The target was an HTH hxlR-type domain-containing protein.

Target sequence: MTSSTPRPAHLPRGDLFDPQCPTRRLLDRIGTKWTSMAVKVLAEASPEEVRFAELQRRMTGISQKMLSVTLQGLTRDGLVGRRVEPTVPPRVYYRLTPLGLTLEEPLAALREWAEAHMTEVDRARRRSEEEGAAD

Starting binder sequence: SDFEEAEALSRAEEEFLRKHPEYADFFDNLDDDDIWLELIEARKAGKGGRKLRRKVRRLFKRYYPEQAEAFEKFFDFVFDD

Here is the predicted structure of the unmutated complex.
Amino acid sequence: MTSSTPRPAHLPRGDLFDPQCPTRRLLDRIGTKWTSMAVKVLAEASPEEVRFAELQRRMTGISQKMLSVTLQGLTRDGLVGRRVEPTVPPRVYYRLTPLGLTLEEPLAALREWAEAHMTEVDRARRRSEEEGAAD
Amino acid sequence: SDFEEAEALSRAEEEFLRKHPEYADFFDNLDDDDIWLELIEARKAGKGGRKLRRKVRRLFKRYYPEQAEAFEKFFDFVFDD
């Protein structure tokens, strides 16, 4: 009986090299700033529901059409729950699902990174642009 | 993409409301995303979207009967009928 050492992992087997990997699919789905803002507002209100009009007011600068598309994507992905109050006209309410609530933590971490580092990132970009112009 | 059409529709609404400021309160206070999503789908269908456009009209008449004039003018503006 021979014992063998596992081969070194010289081939990256991470999710990012598979087109169907969960990370790629998630990033494609949540790649707008509006997704992060919507999740944040809904998380702050949780467990209370938020009306569509109130969500728009808190997400300054978003149009109703853009908010509708953003919420549709989140709803289709099971991150947001939608409830219709059957008045005339109807009133629509949103909340994070339990799965959606788990998404705020990584998004908050990304926003926190941006708050800590974007000054340095912006400075580096300005230096690169100034060096290109000075040539 | 749905985001690009949402932007185009938002610009169309802004232009419409410049011409028809009397309807601004209705559009500002809509609390229903379904009408926008259906309108986006009808616009994406283009020349072949007659059934989708009829669906949007029926939905609006059912759920927003008191604002029918505003919607019909906006619908005509958006679809260039």
């Amino acid at each position: 009986m021979t014992s063998s050492t596992p081969r070194p992992a010289h081939l990256p087997r991470g999710d990012l090299f598979d087109p169907q990997c969960p990370t790629r699919r998630l990033l494609d789905r949540i790649g707008t700033k509006w997704t992060s803002m919507a999740v944040k507002v809904l998380a702050e209100a949780s467990p209370e529901e938020v009306r569509f009009a109130e969500l728009q007011r808190r997400m300054t600068g978003i149009s109703q059409k853009m908010l509708s598309v953003t919420l549709q994507g989140l709803t289709r992905d099971g991150l947001v729950g939608r409830r219709v109050e059957p008045t005339v006209p109807p009133r629509v309410y949103y909340r994070l699902t339990p799965l959606g609530l788990t998404l705020e933590e990584p998004l908050a971490a990304l926003r926190e990174w941006a708050e800590a580092h974007m000054t340095e990132v912006d400075r580096a970009r300005r230096r690169s642009e100034e060096e290109g112009a000075a040539d | 993409s749905d985001f690009e059409e949402a932007e185009a529709l938002s610009r169309a609404e802004e232009e419409f409301l410049r011409k028809h400021p009397e309807y601004a309160d209705f559009f500002d206070n809509l609390d229903d995303d379904d009408i926008w999503l259906e309108l986006i789908e009808a616009r994406k269908a283009g020349k072949g979207g007659r059934k989708l456009r009829r669906k949007v009209r029926r939905l609006f008449k059912r759920y927003y009967p008191e604002q029918a004039e505003a919607f019909e003018k906006f619908f005509d503006f958006v679809f260039d009928d």

All structures and binding effects described here were computed, not observed in experiments.

## Variant 1: F3E

F3E was predicted to be harmless, and the parent sequence stayed as it was. Phe3, in the binder's first helix, lay against the target's Met66 and Val69. Glutamate reached both as well, which suggested that this hydrophobic patch did not need an aromatic partner.

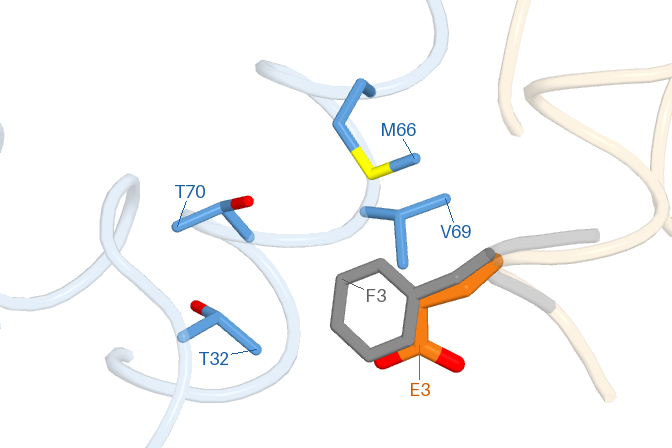
F3E near the target's Thr32, Met66, Val69 and Thr70, with the old side chain in gray, the new one in orange and target residues in blue. Dashes in these pictures mark polar contacts in a single prediction; the text goes by what most predictions agree on, which may be fewer bonds.

## Variant 2: Y64E

Computed binding went up with Y64E, which became the new parent sequence. The binder's Tyr64 had rested on Pro89 and Pro90 in a target loop, whereas glutamate touched Val88. Elsewhere, the binder's Leu30, Asp31 and Asp33 gained contacts with the target's Gln64, Arg91 and Ser68, respectively, while a few others were lost. Glutamate formed no salt bridge, so the benefit may have come from this wider resettling.

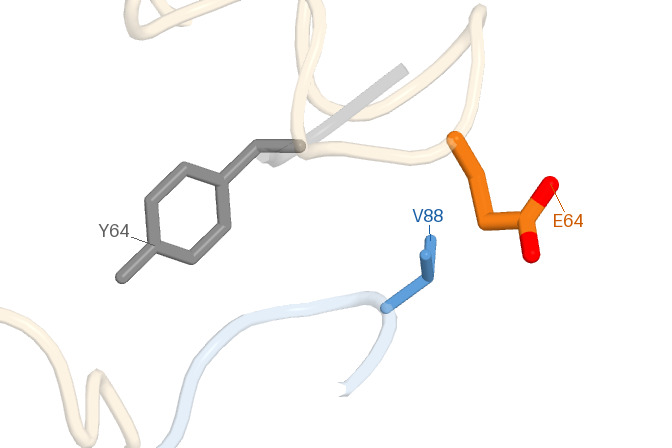
Y64E beside the target's Val88, with the old binder laid onto the new pose.

## Variant 3: Y63H

Y63H gave a poorer predicted binder and was dropped. Tyr63, in a binder loop, had covered the target's Pro89 and Pro90, but histidine only grazed Val88. The binder's Asp33 also lost its hydrogen bond to the target's Ser68. Aromatic rings stack well on proline, and losing that contact in this pose may have been the cost.

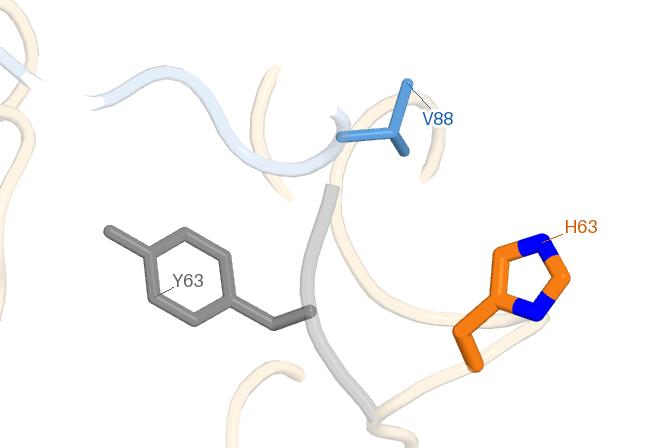
Y63H beside the target's Val88, with the old binder laid onto the new pose.

## Variant 4: D31R

D31R was predicted to weaken binding sharply, leaving no reliable model of the complex. Asp31, in the loop before the binder's third helix, had formed a salt bridge with the target's Arg51, touched Arg91 and hydrogen-bonded to the backbones of Ala53 and Val92. A long, positive side chain was probably a bad match for a site flanked by arginines.

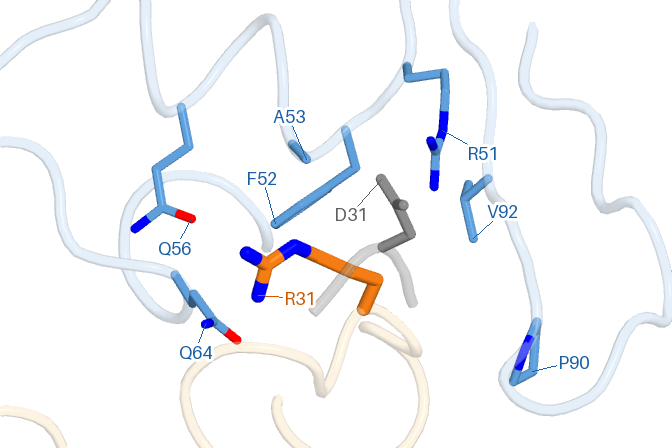
D31R with the target's Arg51, Phe52, Ala53 and Val92.

## Variant 5: E13K

With E13K, computed binding fell steeply, and the binder could not be placed with confidence. Glu13, in the binder's first helix, had made a salt bridge with the target's Lys65. Reversing the charge likely turned that attraction into repulsion.

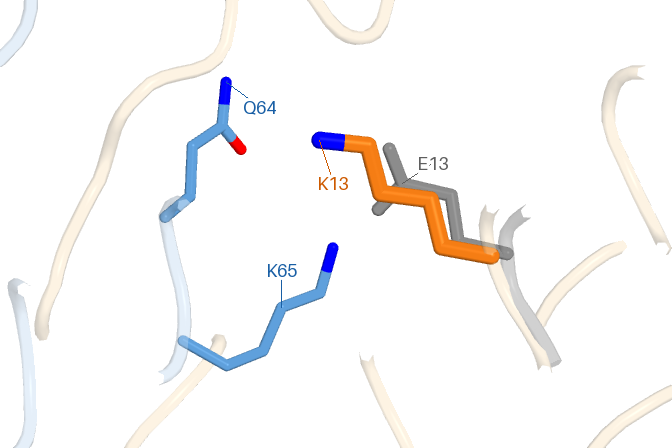
E13K near the target's Gln64 and Lys65, with the variant laid onto the earlier design's pose.

## Variant 6: D31Q

D31Q scored far below the parent sequence. Glutamine merely touched the target's Ala53, giving up the salt bridge to Arg51 and the bonds to the target backbone. The binder's neighboring Asp32 and Asp33 also lost contacts, with the target's Val92 and Ser68. In this parent sequence, the whole stretch seemed to rely on Asp31 as an anchor.

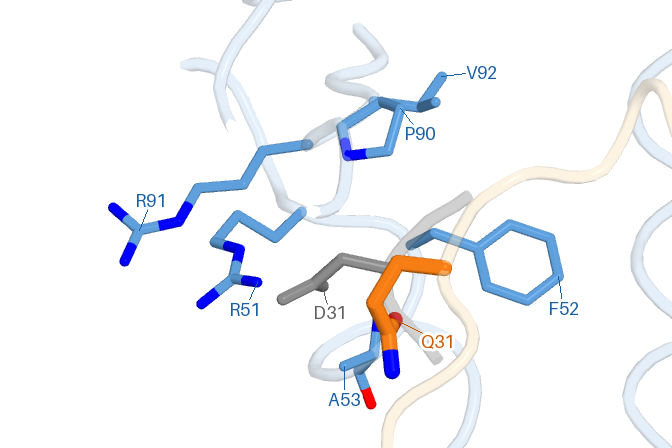
D31Q with the target's Arg51, Ala53, Arg91 and Val92.

## Variant 7: D33P

D33P was predicted to be helpful and joined Y64E in the parent sequence. Asp33, at the start of the binder's third helix, had hydrogen-bonded to the target's Ser68 and Tyr94 and paired with Arg82. Proline surrendered all of these bonds, but kept the packing against Phe52 and Ser68 and added Val92. Its nonpolar ring may have suited this partly hydrophobic surface. Proline also fits well in the first turn of a helix, where it could have steadied the backbone.

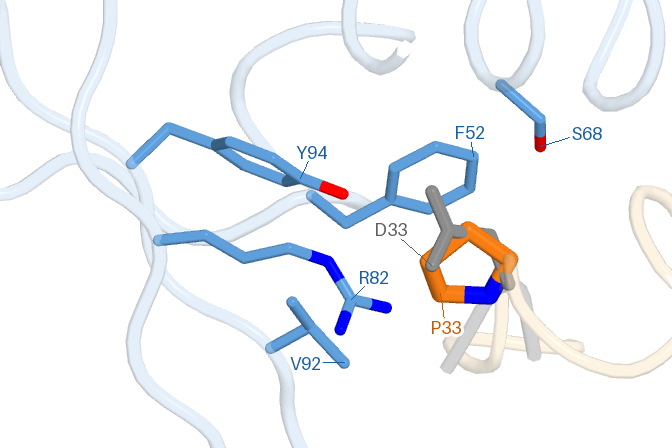
D33P among the target's Phe52, Ser68, Arg82, Val92 and Tyr94.

## Variant 8: P33K

P33K was predicted to be very harmful, and no trustworthy pose emerged. The binder's Pro33 had fitted compactly against the target's Phe52, Ser68 and Val92. Lysine removed the rigid ring and would have brought a positive charge near the target's Arg82, and either change could have upset the fit.

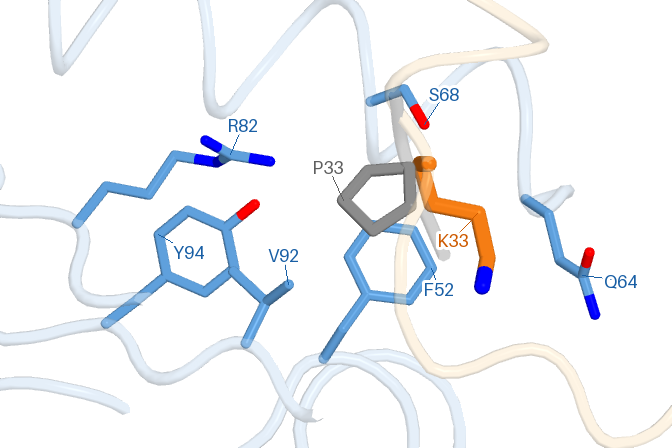
P33K among the target's Phe52, Ser68, Arg82 and Val92.

## Variant 9: D31Q

D31Q, now made with Pro33 in place, scored level with the parent sequence and was not kept. Glutamine again lost the salt bridge to the target's Arg51. This time it lay against both Phe52 and Ala53, and its backbone bonded to the target's Gln64, replacing a bond from the binder's Leu30. Since the same mutation had been very costly before D33P, proline apparently made this region less dependent on Asp31.

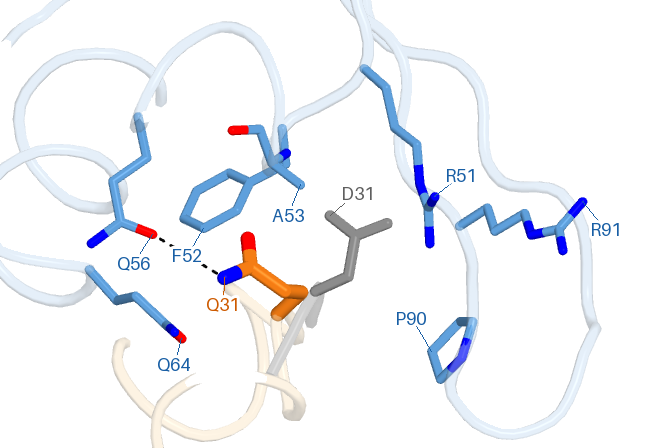
D31Q with the target's Arg51, Phe52, Ala53 and Gln64.

## Variant 10: A6Q

A6Q was predicted to weaken binding. Ala6, in the binder's first helix, sat against the target's Lys65 and Met66. Glutamine kept those contacts and added hydrogen bonds to Ser63 and the Met66 backbone. However, the binder's Phe3 came away from the target's Val69, and Glu7 from Met66. The longer side chain probably disturbed the helix's close fit by more than the new bonds could repay.

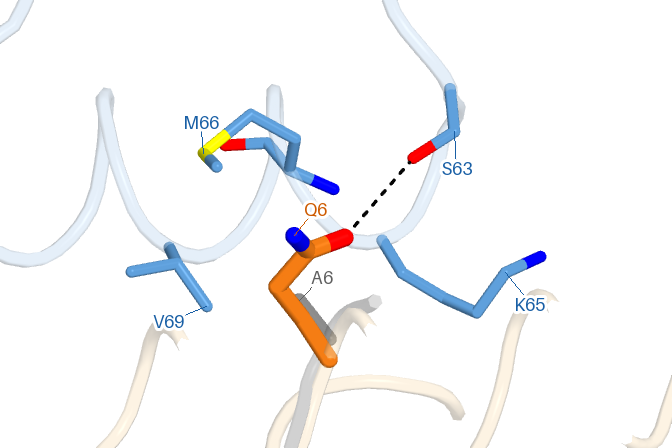
A6Q beside the target's Ser63, Lys65, Met66 and Val69.

## Variant 11: A6M

Computed binding went down with A6M. Like alanine, methionine touched the target's Lys65 and Met66, but the binder's Asp2 and Phe3 both lost Val69, and Glu7 lost Met66. A polar and a nonpolar replacement had now done similar damage, pointing to size as the problem.

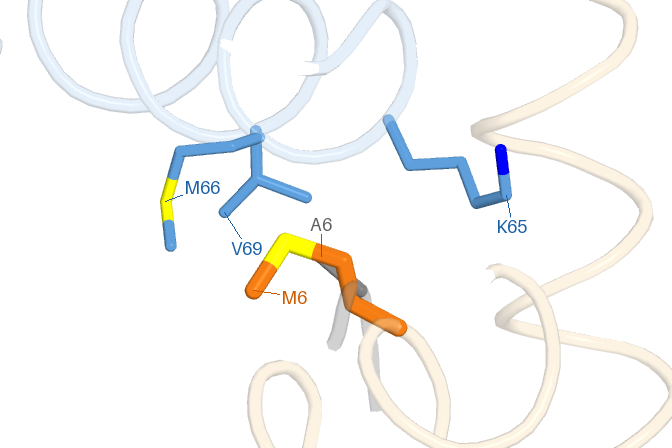
A6M beside the target's Lys65, Met66 and Val69.

## Variant 12: S10K

S10K left computed binding essentially unchanged and was set aside. Ser10, a turn further along the binder's first helix, had hydrogen-bonded to the target's Ser63, while lysine simply leaned on it. That bond seemed dispensable, and the flexible lysine may have kept its charge clear of the target's Lys65.

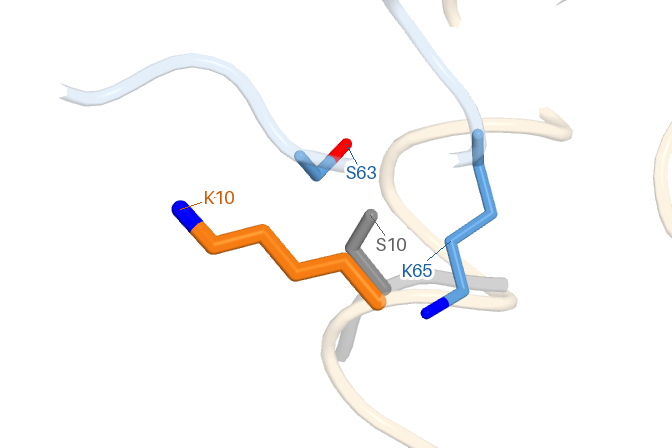
S10K near the target's Ser63 and Lys65.

## Variant 13: L9V

L9V was predicted to be harmless but offered no gain, so leucine stayed. Both residues, on the binder's first helix, rested against the target's Lys65. Lysine has a long hydrocarbon stem below its charged tip, and the smaller valine appeared to be an adequate nonpolar neighbor for it.

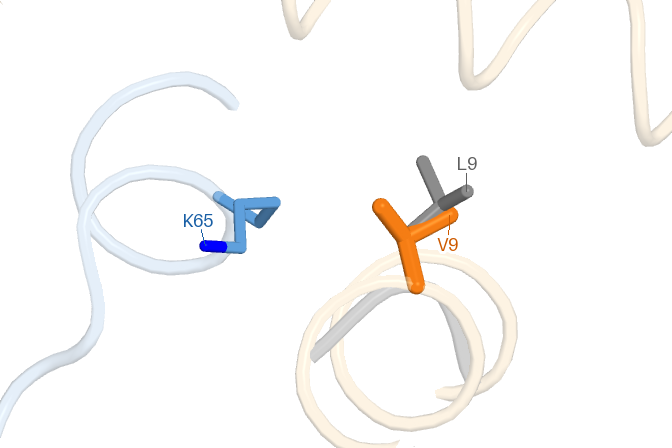
L9V against the target's Lys65.

## Variant 14: S10D

S10D was predicted to strengthen binding and was carried forward with Y64E and D33P. Aspartate kept serine's hydrogen bond to the target's Ser63 and added a salt bridge to Lys65, which the binder's Glu13 also engaged. Farther off, the binder's Asp31 regained contacts with the target's Arg91 and Val92. Since lysine at this position had made little difference, the added charge pair was a plausible source of the gain.

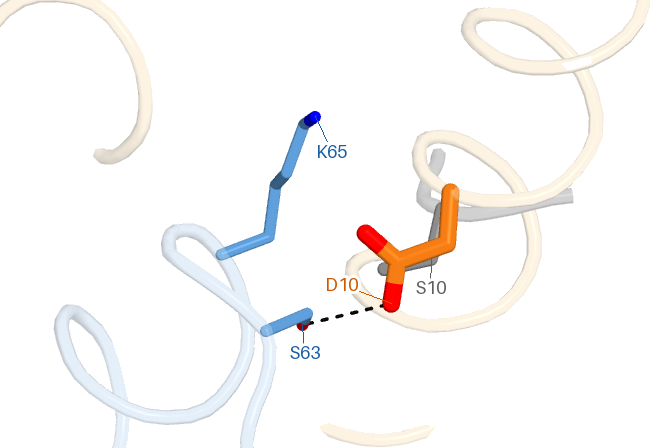
S10D with the target's Ser63 and Lys65.

## Variant 15: Y63H

On the updated parent sequence, Y63H was predicted to be neutral and was not adopted. Histidine now stayed on the target's Pro89 and Pro90, as tyrosine had, and only a packing contact between the binder's Asp31 and the target's Arg51 was lost. Together with the earlier result, this suggested that either ring could serve, provided it remained on the prolines.

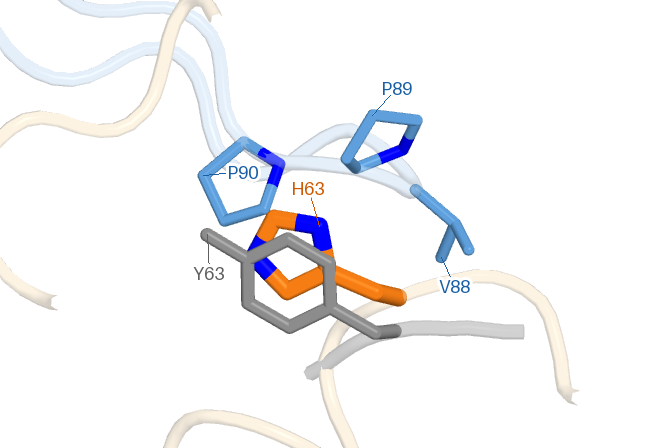
Y63H beside the target's Val88, Pro89 and Pro90.

## Variant 16: F3M

F3M scored about the same as the parent sequence, which kept its phenylalanine. The binder's Phe3 by now touched the target's Thr32, Met66 and Val69, and methionine held on to the first two. As with glutamate earlier, this position seemed to tolerate quite different chemistry.

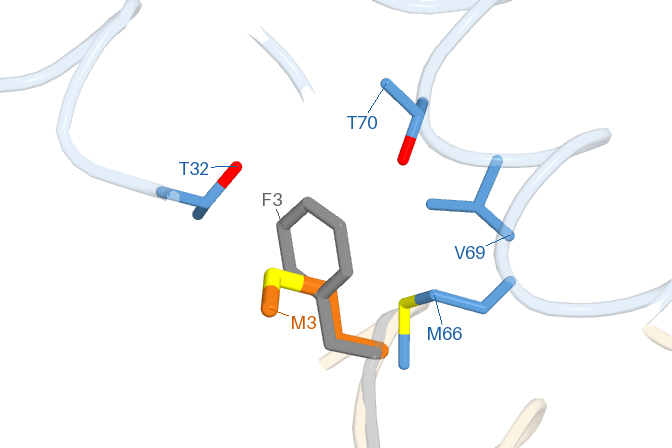
F3M near the target's Thr32, Met66 and Val69.

## Variant 17: P33V

P33V was a poorer predicted binder. Valine left proline's site on the target's Phe52, Ser68 and Val92 and touched Pro90 instead. The binder's Asp32 moved in to contact the target's Phe52, Arg82 and Tyr94, while Asp31 lost its bonds to the target backbone. A small nonpolar residue was evidently not enough, which hinted that proline's hold on the backbone shape mattered.

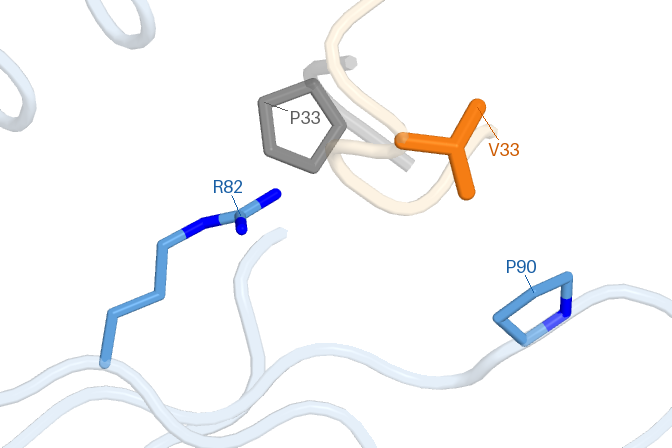
P33V near the target's Arg82 and Pro90, with the old binder laid onto the new pose.

## Variant 18: D31Y

D31Y was predicted to be harmful. Tyrosine lay against the target's Phe52, Ala53 and Gln64 and made a backbone hydrogen bond to the last, but lost aspartate's links to Arg51, Arg91 and Val92. The binder's Phe27 and Leu30 also let go of the target's Gln64. Glutamine had been tolerated without the salt bridge once Pro33 was present, so the ring's bulk probably contributed to the loss.

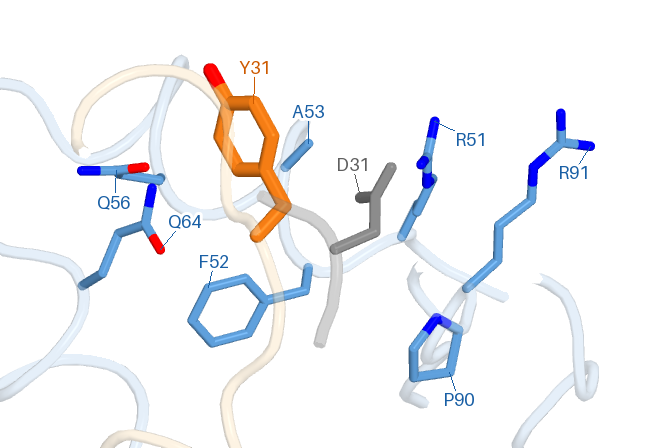
D31Y with the target's Arg51, Phe52, Ala53, Gln64 and Arg91.

## Variant 19: L9Q

L9Q scored below the parent sequence. Glutamine still touched the target's Lys65, and the other changes were distant ones around the binder's Leu30 and Asp31, so the contacts offered no clear explanation. Given that valine had been tolerated, the position may have preferred a nonpolar side chain.

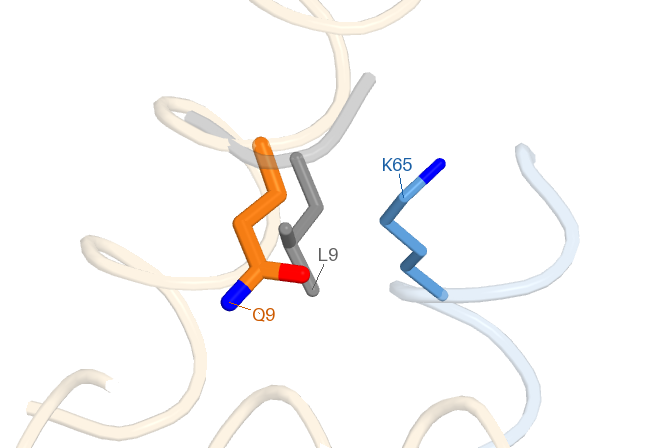
L9Q against the target's Lys65.

## The resulting design

The best design carried S10D/D33P/Y64E. It was a far better predicted binder than the starting sequence, and its interface was modelled with confidence.

Final binder sequence: SDFEEAEALDRAEEEFLRKHPEYADFFDNLDDPDIWLELIEARKAGKGGRKLRRKVRRLFKRYEPEQAEAFEKFFDFVFDD

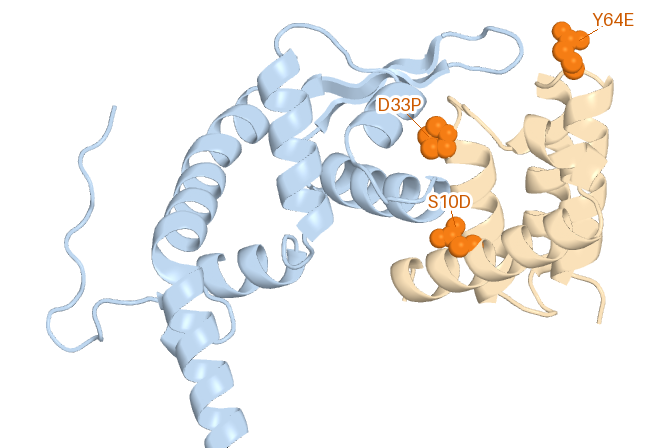
The whole final complex, with the target in pale blue, the binder in pale orange and the side chains that differ from the start as orange spheres.

## What the target wanted

Along the binder's first helix, the predictions favored acidic residues at positions 10 and 13, both paired with the target's Lys65. They also favored a small residue at 6, where the helix came close to Lys65 and Met66, and a nonpolar one at 9. Position 3 was permissive.

Around the start of the binder's third helix, they favored proline at 33, seated on the target's Phe52, Ser68 and Val92. Aspartate at 31, facing the target's Arg51, was the safest choice, although glutamine matched it in one design containing Pro33. The binder's Asp34 paired with the target's Arg82, Trp36 met Gln64 and Lys65, and Leu37 met Ser68, Val69 and Gln72, but none of these three was varied.

At the target's Pro89 and Pro90, the models favored a ring at binder position 63, with tyrosine more dependable than histidine. Glutamate was preferred to tyrosine at 64, though it made no direct contact in the final model.

Above all, the predictions argued against positive charges at binder positions 13, 31 and 33, each near a target lysine or arginine. Larger side chains at 6, glutamine at 9, tyrosine at 31 and valine at 33 were also disfavored.